# Substitutions in a minibinder against a bacterial DNA-binding protein

A lysine sits in a loop of the target, a DNA-binding protein from Pseudomonadota, and an 89-residue minibinder gathers acidic and hydrophobic side chains around it. All structures here are predicted, and binding outcomes are computed from them rather than measured.

Target sequence: MNNANPITPIAVSVEESTRYSGHTRSATYEAIAKGELISFKSGKRRLILVKELEAWLNRLAKENAR

Starting binder: MSKRVKRLIKKLIKKLKKEGKLTLSGLSKALDEVMDENDLDSYQVEMAIADIMGVSPSEEEAMMDEFDEAMDESEEAWDKAVLKVVKQL

This is the structural model for those sequences.
């Protein structure tokens, strides 16, 4: 019943992703460089699929759970 | 992550100035090559430029908004916006 967002993005920019992930832009680019977070370029902009962002965060949550 | 990108962009600007190719076509071509070779996106380039200029956090935010608006228009408009800023360096 509840719509959380009338437009649900499939992909976000690195900058937009920081609002959802709670990580810095620097940490996000580091994760991308390490292959921990999958991204792609569309033209000159870099995008992150929301499913990949969620998968990355879920892995971090499991790794750091205590 | 920004020190390597900063060095790449500084080197690119210096080379273009030395060769007299700090023009729209010269910058566009050189940026495309550097970005492709190093898997860089436009935001990384923009952040490197802001870092080279030494702008405040609020000035950086304003610069990123202007670059984003230019890119929404076209890649050519983005190249022009970058050219305008780097000519001041």
């Amino acid at each position: 019943m509840n719509n959380a967002n009338p437009i649900t993005p499939i992909a976000v920019s690195v900058e937009e992703s920081t609002r959802y992930s709670g990580h810095t832009r620097s940490a996000t680019y580091e994760a991308i460089a390490k292959g921990e977070l999958i991204s792609f370029k569309s033209g000159k902009r870099r995008l992150i699929l929301v499913k990949e962002l969620e998968a990355w965060l879920n892995r971090l949550a499991k790794e750091n759970a205590r | 992550m920004s020190k390597r990108v900063k060095r790449l962009i500084k080197k690119l600007i210096k080379k273009l100035k030395k060769e007299g190719k700090l023009t729209l076509s010269g910058l566009s071509k050189a940026l495309d090559e550097v970005m492709d070779e190093n898997d860089l996106d436009s935001y990384q380039v923009e952040m490197a430029i802001a870092d080279i200029m030494g702008v405040s956090p609020s000035e950086e935010e304003a610069m990123m908004d202007e670059f984003d608006e230019a890119m929404d228009e076209s890649e050519e408009a983005w190249d022009k916006a970058v050219l305008k800023v780097v000519k001041q360096l």

Target residues are always marked as such; the rest belong to the binder. The lysine is target K44, flanked by target K41, R45 and R46 on strands, with target R25 and Y29 on a nearby helix. Each variant is built on and compared with the template, the best design so far.

## M71Q/W78F/D79I

Q: Is M71Q/W78F/D79I predicted to retain less affinity than the template?

A: Yes, far less. In the template, M71 lies against target K44 and R45, W78 rests on target K44, and D79 forms a salt bridge with that lysine. The variant cannot be placed reliably. Disturbing the lysine's surroundings plausibly costs it, though no single substitution can be blamed.

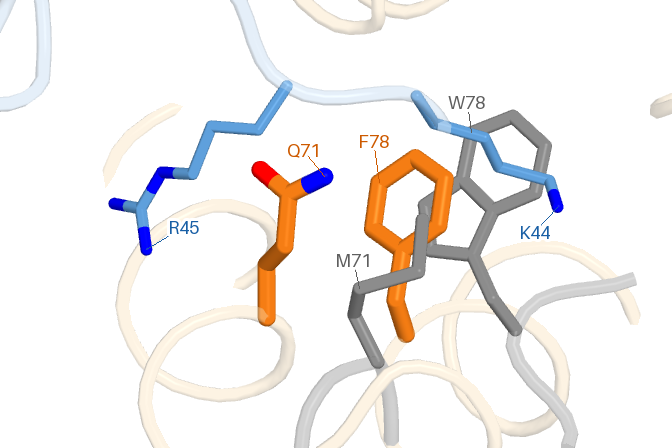
M71Q and W78F beside target K44 and R45, with old side chains gray, new ones orange and target residues blue. Only one of the repeated predictions is pictured each time, with dashes for its possible hydrogen bonds; the discussion ignores those that don't recur across predictions.

## D39S/L40V/D72T

Q: Is D39S/L40V/D72T predicted to be affinity-enhancing, affinity-reducing or neutral?

A: Affinity-reducing. Loop residues D39 and L40 make backbone hydrogen bonds with target R46 and K41, respectively. D39 also pairs its charge with target R46, as D72 does with target R45. The variant's pose is uncertain, but serine and threonine cannot replace those charges.

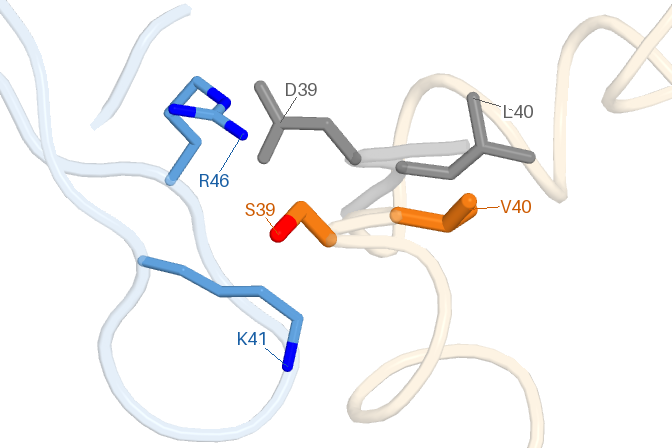
D39S and L40V near target K41 and R46.

## E75Q

Q: Does E75Q strengthen or weaken the modelled complex?

A: It does neither. In helix 5, glutamine leans on target K44 as glutamate does, although M71 loses touch with that lysine. Shape seems to matter more than charge for this contact.

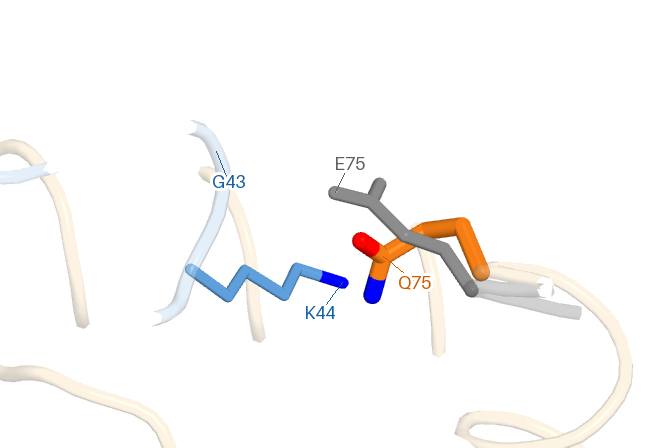
E75Q beside target G43 and K44.

## D36L/L40R/D72Q

Q: Should I expect D36L/L40R/D72Q to leave binding intact or change it?

A: Expect a change for the worse. The template's D36 grazes target K41, L40 bonds to it through the backbone, and D72 pairs with target R45. No dependable pose emerges. Removing two acids and adding an arginine probably suits this basic surface poorly.

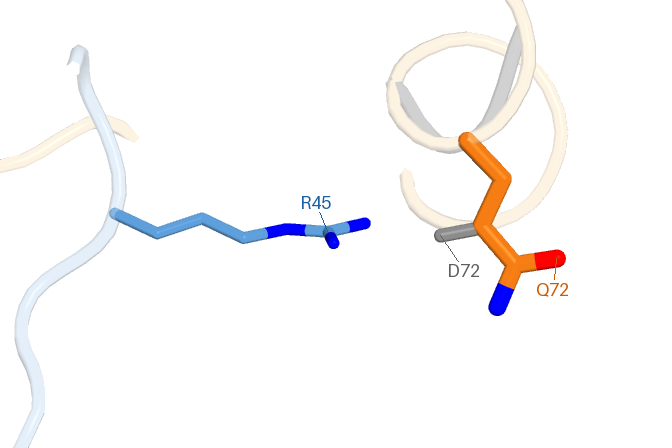
D72Q near target R45, with the variant laid onto the earlier design's pose.

## E60D

Q: Up, down or flat: predicted binding after E60D?

A: Flat. E60, in helix 4, only brushes target R25, and the shorter aspartate has no lasting contact, so there seems little to lose. Elsewhere, Q44 gains a hydrogen bond to target R46, while D68 nears the like-charged target E15.

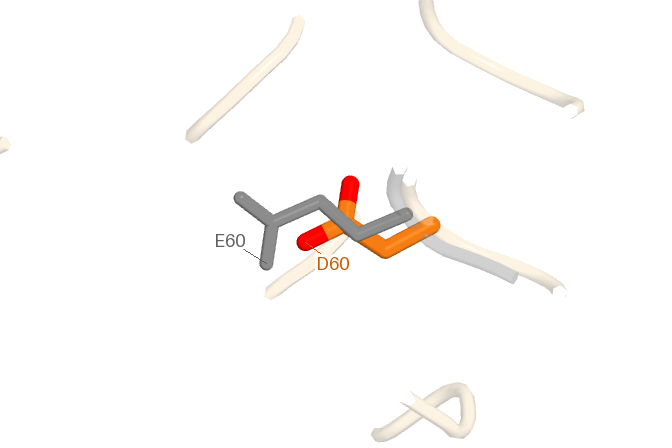
E60D, with the old binder laid onto the new pose and no target residue close enough to draw.

## D39P/L40M/E60I

Q: Might you tell me whether D39P/L40M/E60I makes a weaker binder in the prediction?

A: Yes, much weaker, and its position on the target is unresolved. The substitutions affect the loop's bonds to target R46 and K41 and the faint contact with target R25. Proline lacks both aspartate's charge and a backbone NH, making it a suspect, though it is not tested alone.

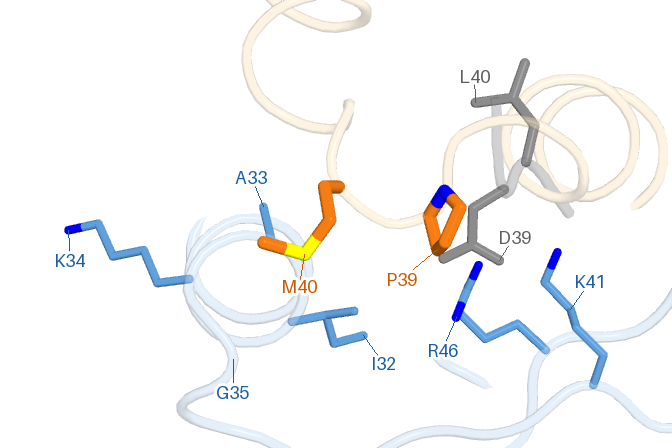
D39P and L40M with target residues including K41 and R46.

## L40V/Q44L/E60Y

Q: Does L40V/Q44L/E60Y retain less predicted affinity than the template?

A: Yes, it retains less. The binder adopts a different pose, in which V40 lacks the backbone bond to target K41 and L44 lacks glutamine's contact with target Y29. Y60 merely skims target R25, as E60 does. Which substitution drives the move is unclear.

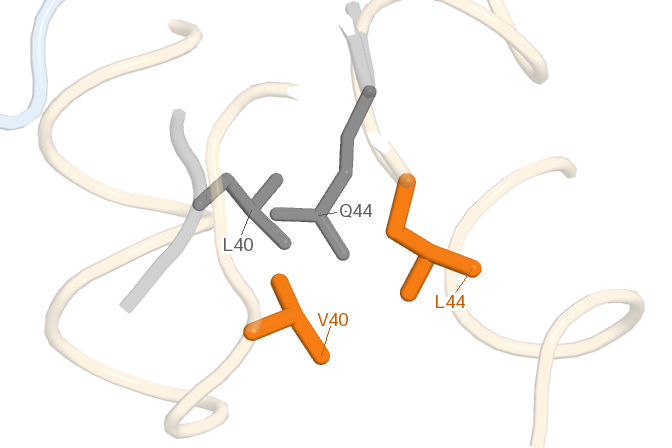
L40V and Q44L, with the old binder laid onto the new pose and no target residue close enough to draw.

## D39E/Q44I/D72N

Q: Classify D39E/Q44I/D72N as predicted to enhance affinity, reduce it or be neutral.

A: Affinity-reducing. The original residues meet target R46, Y29 and R45, respectively, and the replacements yield no trustworthy pose. Glutamate keeps its charge, whereas asparagine cannot form D72's salt bridge. This third setback involving D72 hints that its charge helps this template, but other substitutions accompany it each time.

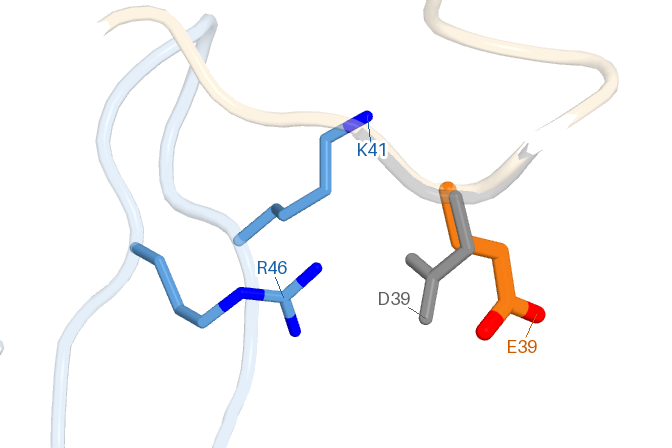
D39E near target K41 and R46, with the variant laid onto the earlier design's pose.

## L40M

Q: Is L40M predicted to strengthen or weaken the complex?

A: It strengthens it, and this variant becomes the template. Methionine keeps leucine's backbone hydrogen bond to target K41. Elsewhere, Y43 gains contact with target E15, while D68 comes near that like charge. These contacts do not clearly explain the gain, but the result suggests L40M is not itself the problem in D39P/L40M/E60I.

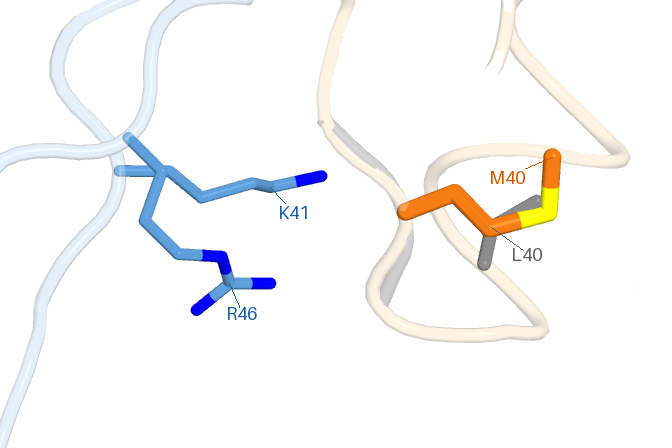
L40M near target K41 and R46.

## Q44H/E60K/M64I

Q: Should I expect Q44H/E60K/M64I to leave binding intact?

A: Expect a change for the better; all three substitutions join L40M in the template. H44, in helix 3, keeps the contact with target Y29, now ring against ring. K60 loses the faint contact with target R25, and I64 picks one up.

Helix 2 gains more: S28 hydrogen-bonds to target K44, while target K41 receives a backbone bond from M35 and a salt bridge from D36. S42 gives up some contact with target K44, and Y43 leaves target E15. The new polar links may explain the gain, but credit belongs to the trio.

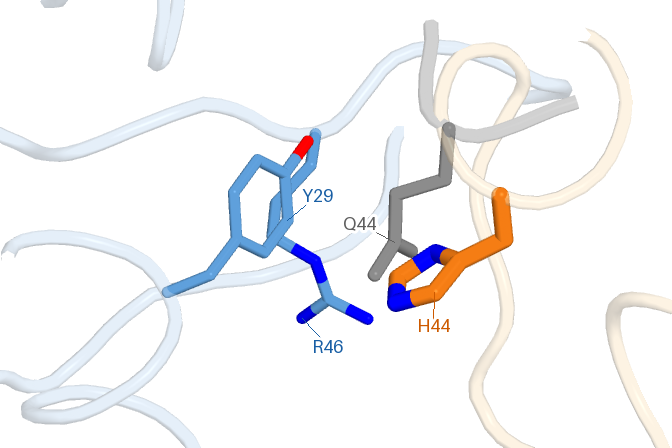
Q44H beside target Y29 and R46.

## M40W

Q: Predicted binding after M40W: up, down or flat?

A: Flat, so M40 stays. Tryptophan makes the same backbone bond to target K41, and its large ring adds no contact. The position apparently has room for bulk without rewarding it.

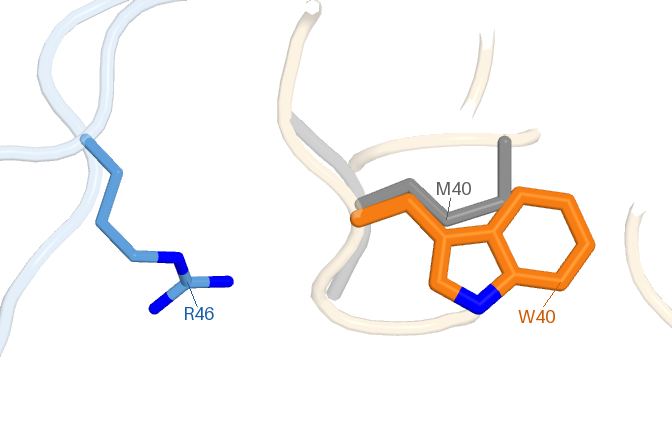
M40W near target R46.

## M35Q/D36Y/M40Y

Q: I was wondering whether M35Q/D36Y/M40Y gives a weaker predicted binder.

A: Yes, far weaker. Q35 and Y40 keep their backbone bonds to target K41, but Y36 trades a salt bridge with it for a glancing touch. Both Q35 and S28 lose contact with target K44, although M71 gains it. Loosening the hold on both lysines is a likely cause.

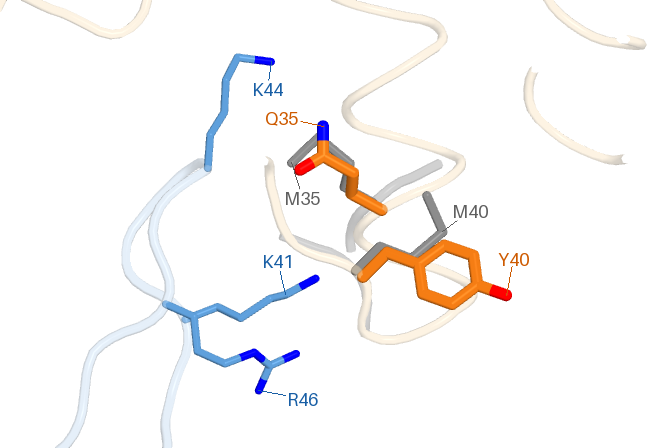
M35Q and M40Y near target K41, K44 and R46.

## S28D

Q: Is S28D predicted to retain less affinity than the template?

A: No, about the same, and S28 stays. A salt bridge replaces the hydrogen bond to target K44. That lysine already pairs with D32 and D79, so a third acid may add little.

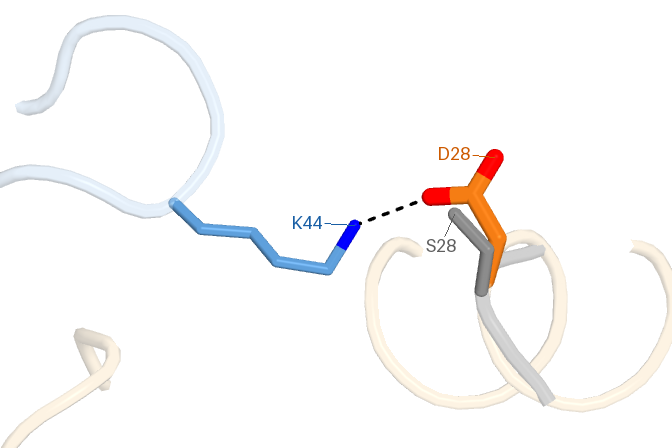
S28D beside target K44.

## D32S/M35L/S74V

Q: In the prediction, is D32S/M35L/S74V affinity-enhancing, affinity-reducing or neutral?

A: Sharply affinity-reducing, with no reliable placement. In the template, D32 pairs with target K44, M35 lies along it and bonds to target K41, and S74 just reaches target R45. The missing charge at position 32 is a plausible contributor.

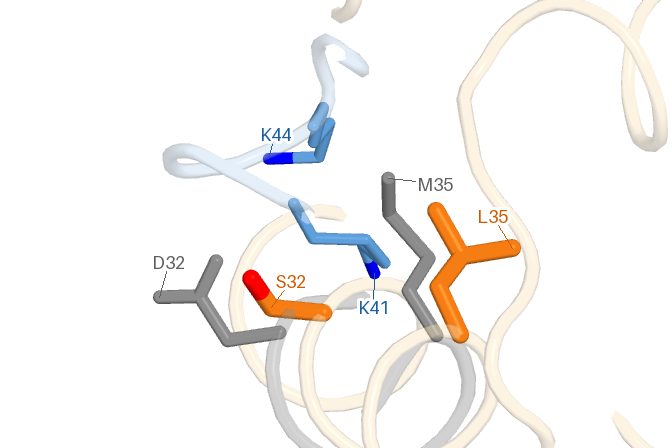
M35L and D32S near target K41 and K44.

## L31D/D39E/D68Q

Q: Does L31D/D39E/D68Q strengthen or weaken the modelled complex?

A: It weakens it greatly. D31 turns a slight touch on target K44 into a salt bridge, and E39 keeps both links to target R46. Q68 loses the salt bridge D68 makes with target R25 in this template, and only grazes target E15. However, D65 takes up that arginine, and S42 regains contacts with target K44. The contacts leave the drop unexplained; replacing a helical leucine with aspartate may unsettle the binder's fold.

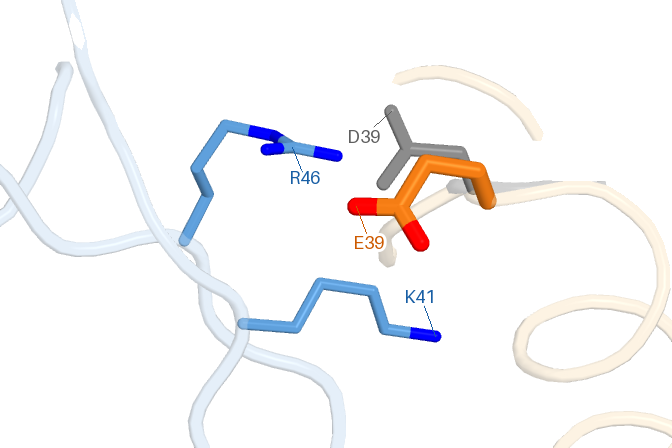
D39E near target K41 and R46.

## D32G/Y43S/I64M

Q: Should I expect D32G/Y43S/I64M to preserve binding or change it?

A: Expect a large change for the worse. G32 cannot form the salt bridge to target K44, and S28's hydrogen bond to it disappears too. S43 still touches target Y29 but loses tyrosine's contact with target R25, which M64 now rests against. The lost charge, the lost ring and a helix-weakening glycine could all contribute.

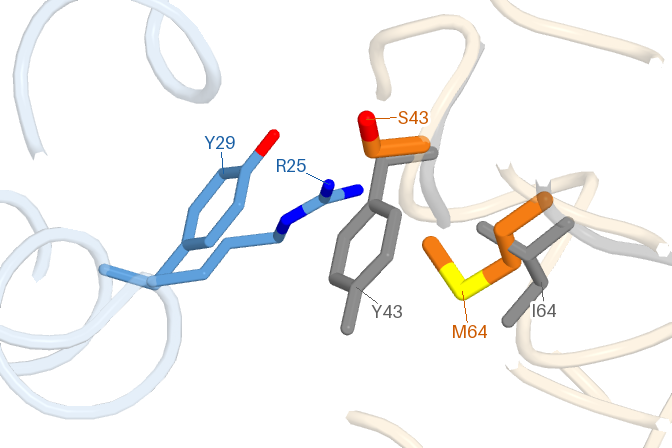
Y43S and I64M beside target R25 and Y29.

## What the target wants from a binder

The best design carries L40M/Q44H/E60K/M64I. It has a confidently modelled interface and is predicted to bind far better than the start.

Final binder: MSKRVKRLIKKLIKKLKKEGKLTLSGLSKALDEVMDENDMDSYHVEMAIADIMGVSPSEKEAMIDEFDEAMDESEEAWDKAVLKVVKQL

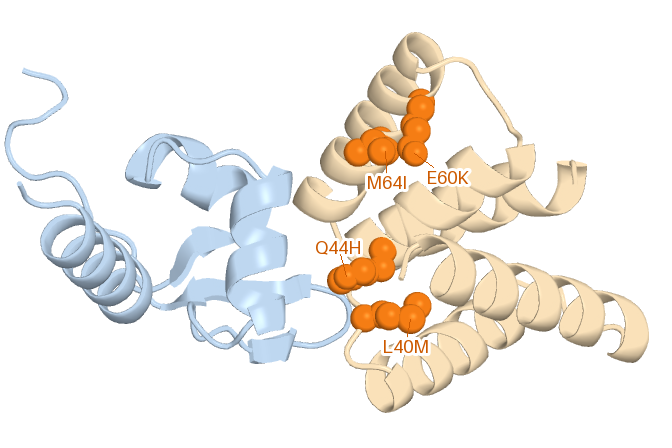
The final complex, with the target pale blue, the binder pale orange and side chains that differ from the start as orange spheres.

The predictions favor enclosing target K44 with acids at binder positions 32 and 79, hydrophobic side chains at 35 and 78, and a polar partner at 28. They also favor acids facing the other basic residues: D36 for target K41, D39 and D41 for target R46, E75 for target R45, and D68 for target R25. The rings of Y43 and H44 cover target Y29. Position 40 binds through its backbone, with methionine predicted to beat leucine and tryptophan to match methionine.

The predictions argue against stripping acids from this interface, shrinking Y43 or making M35 polar, although these warnings come from combined substitutions. Extra acids around target K44 bring no predicted gain in the variants tried.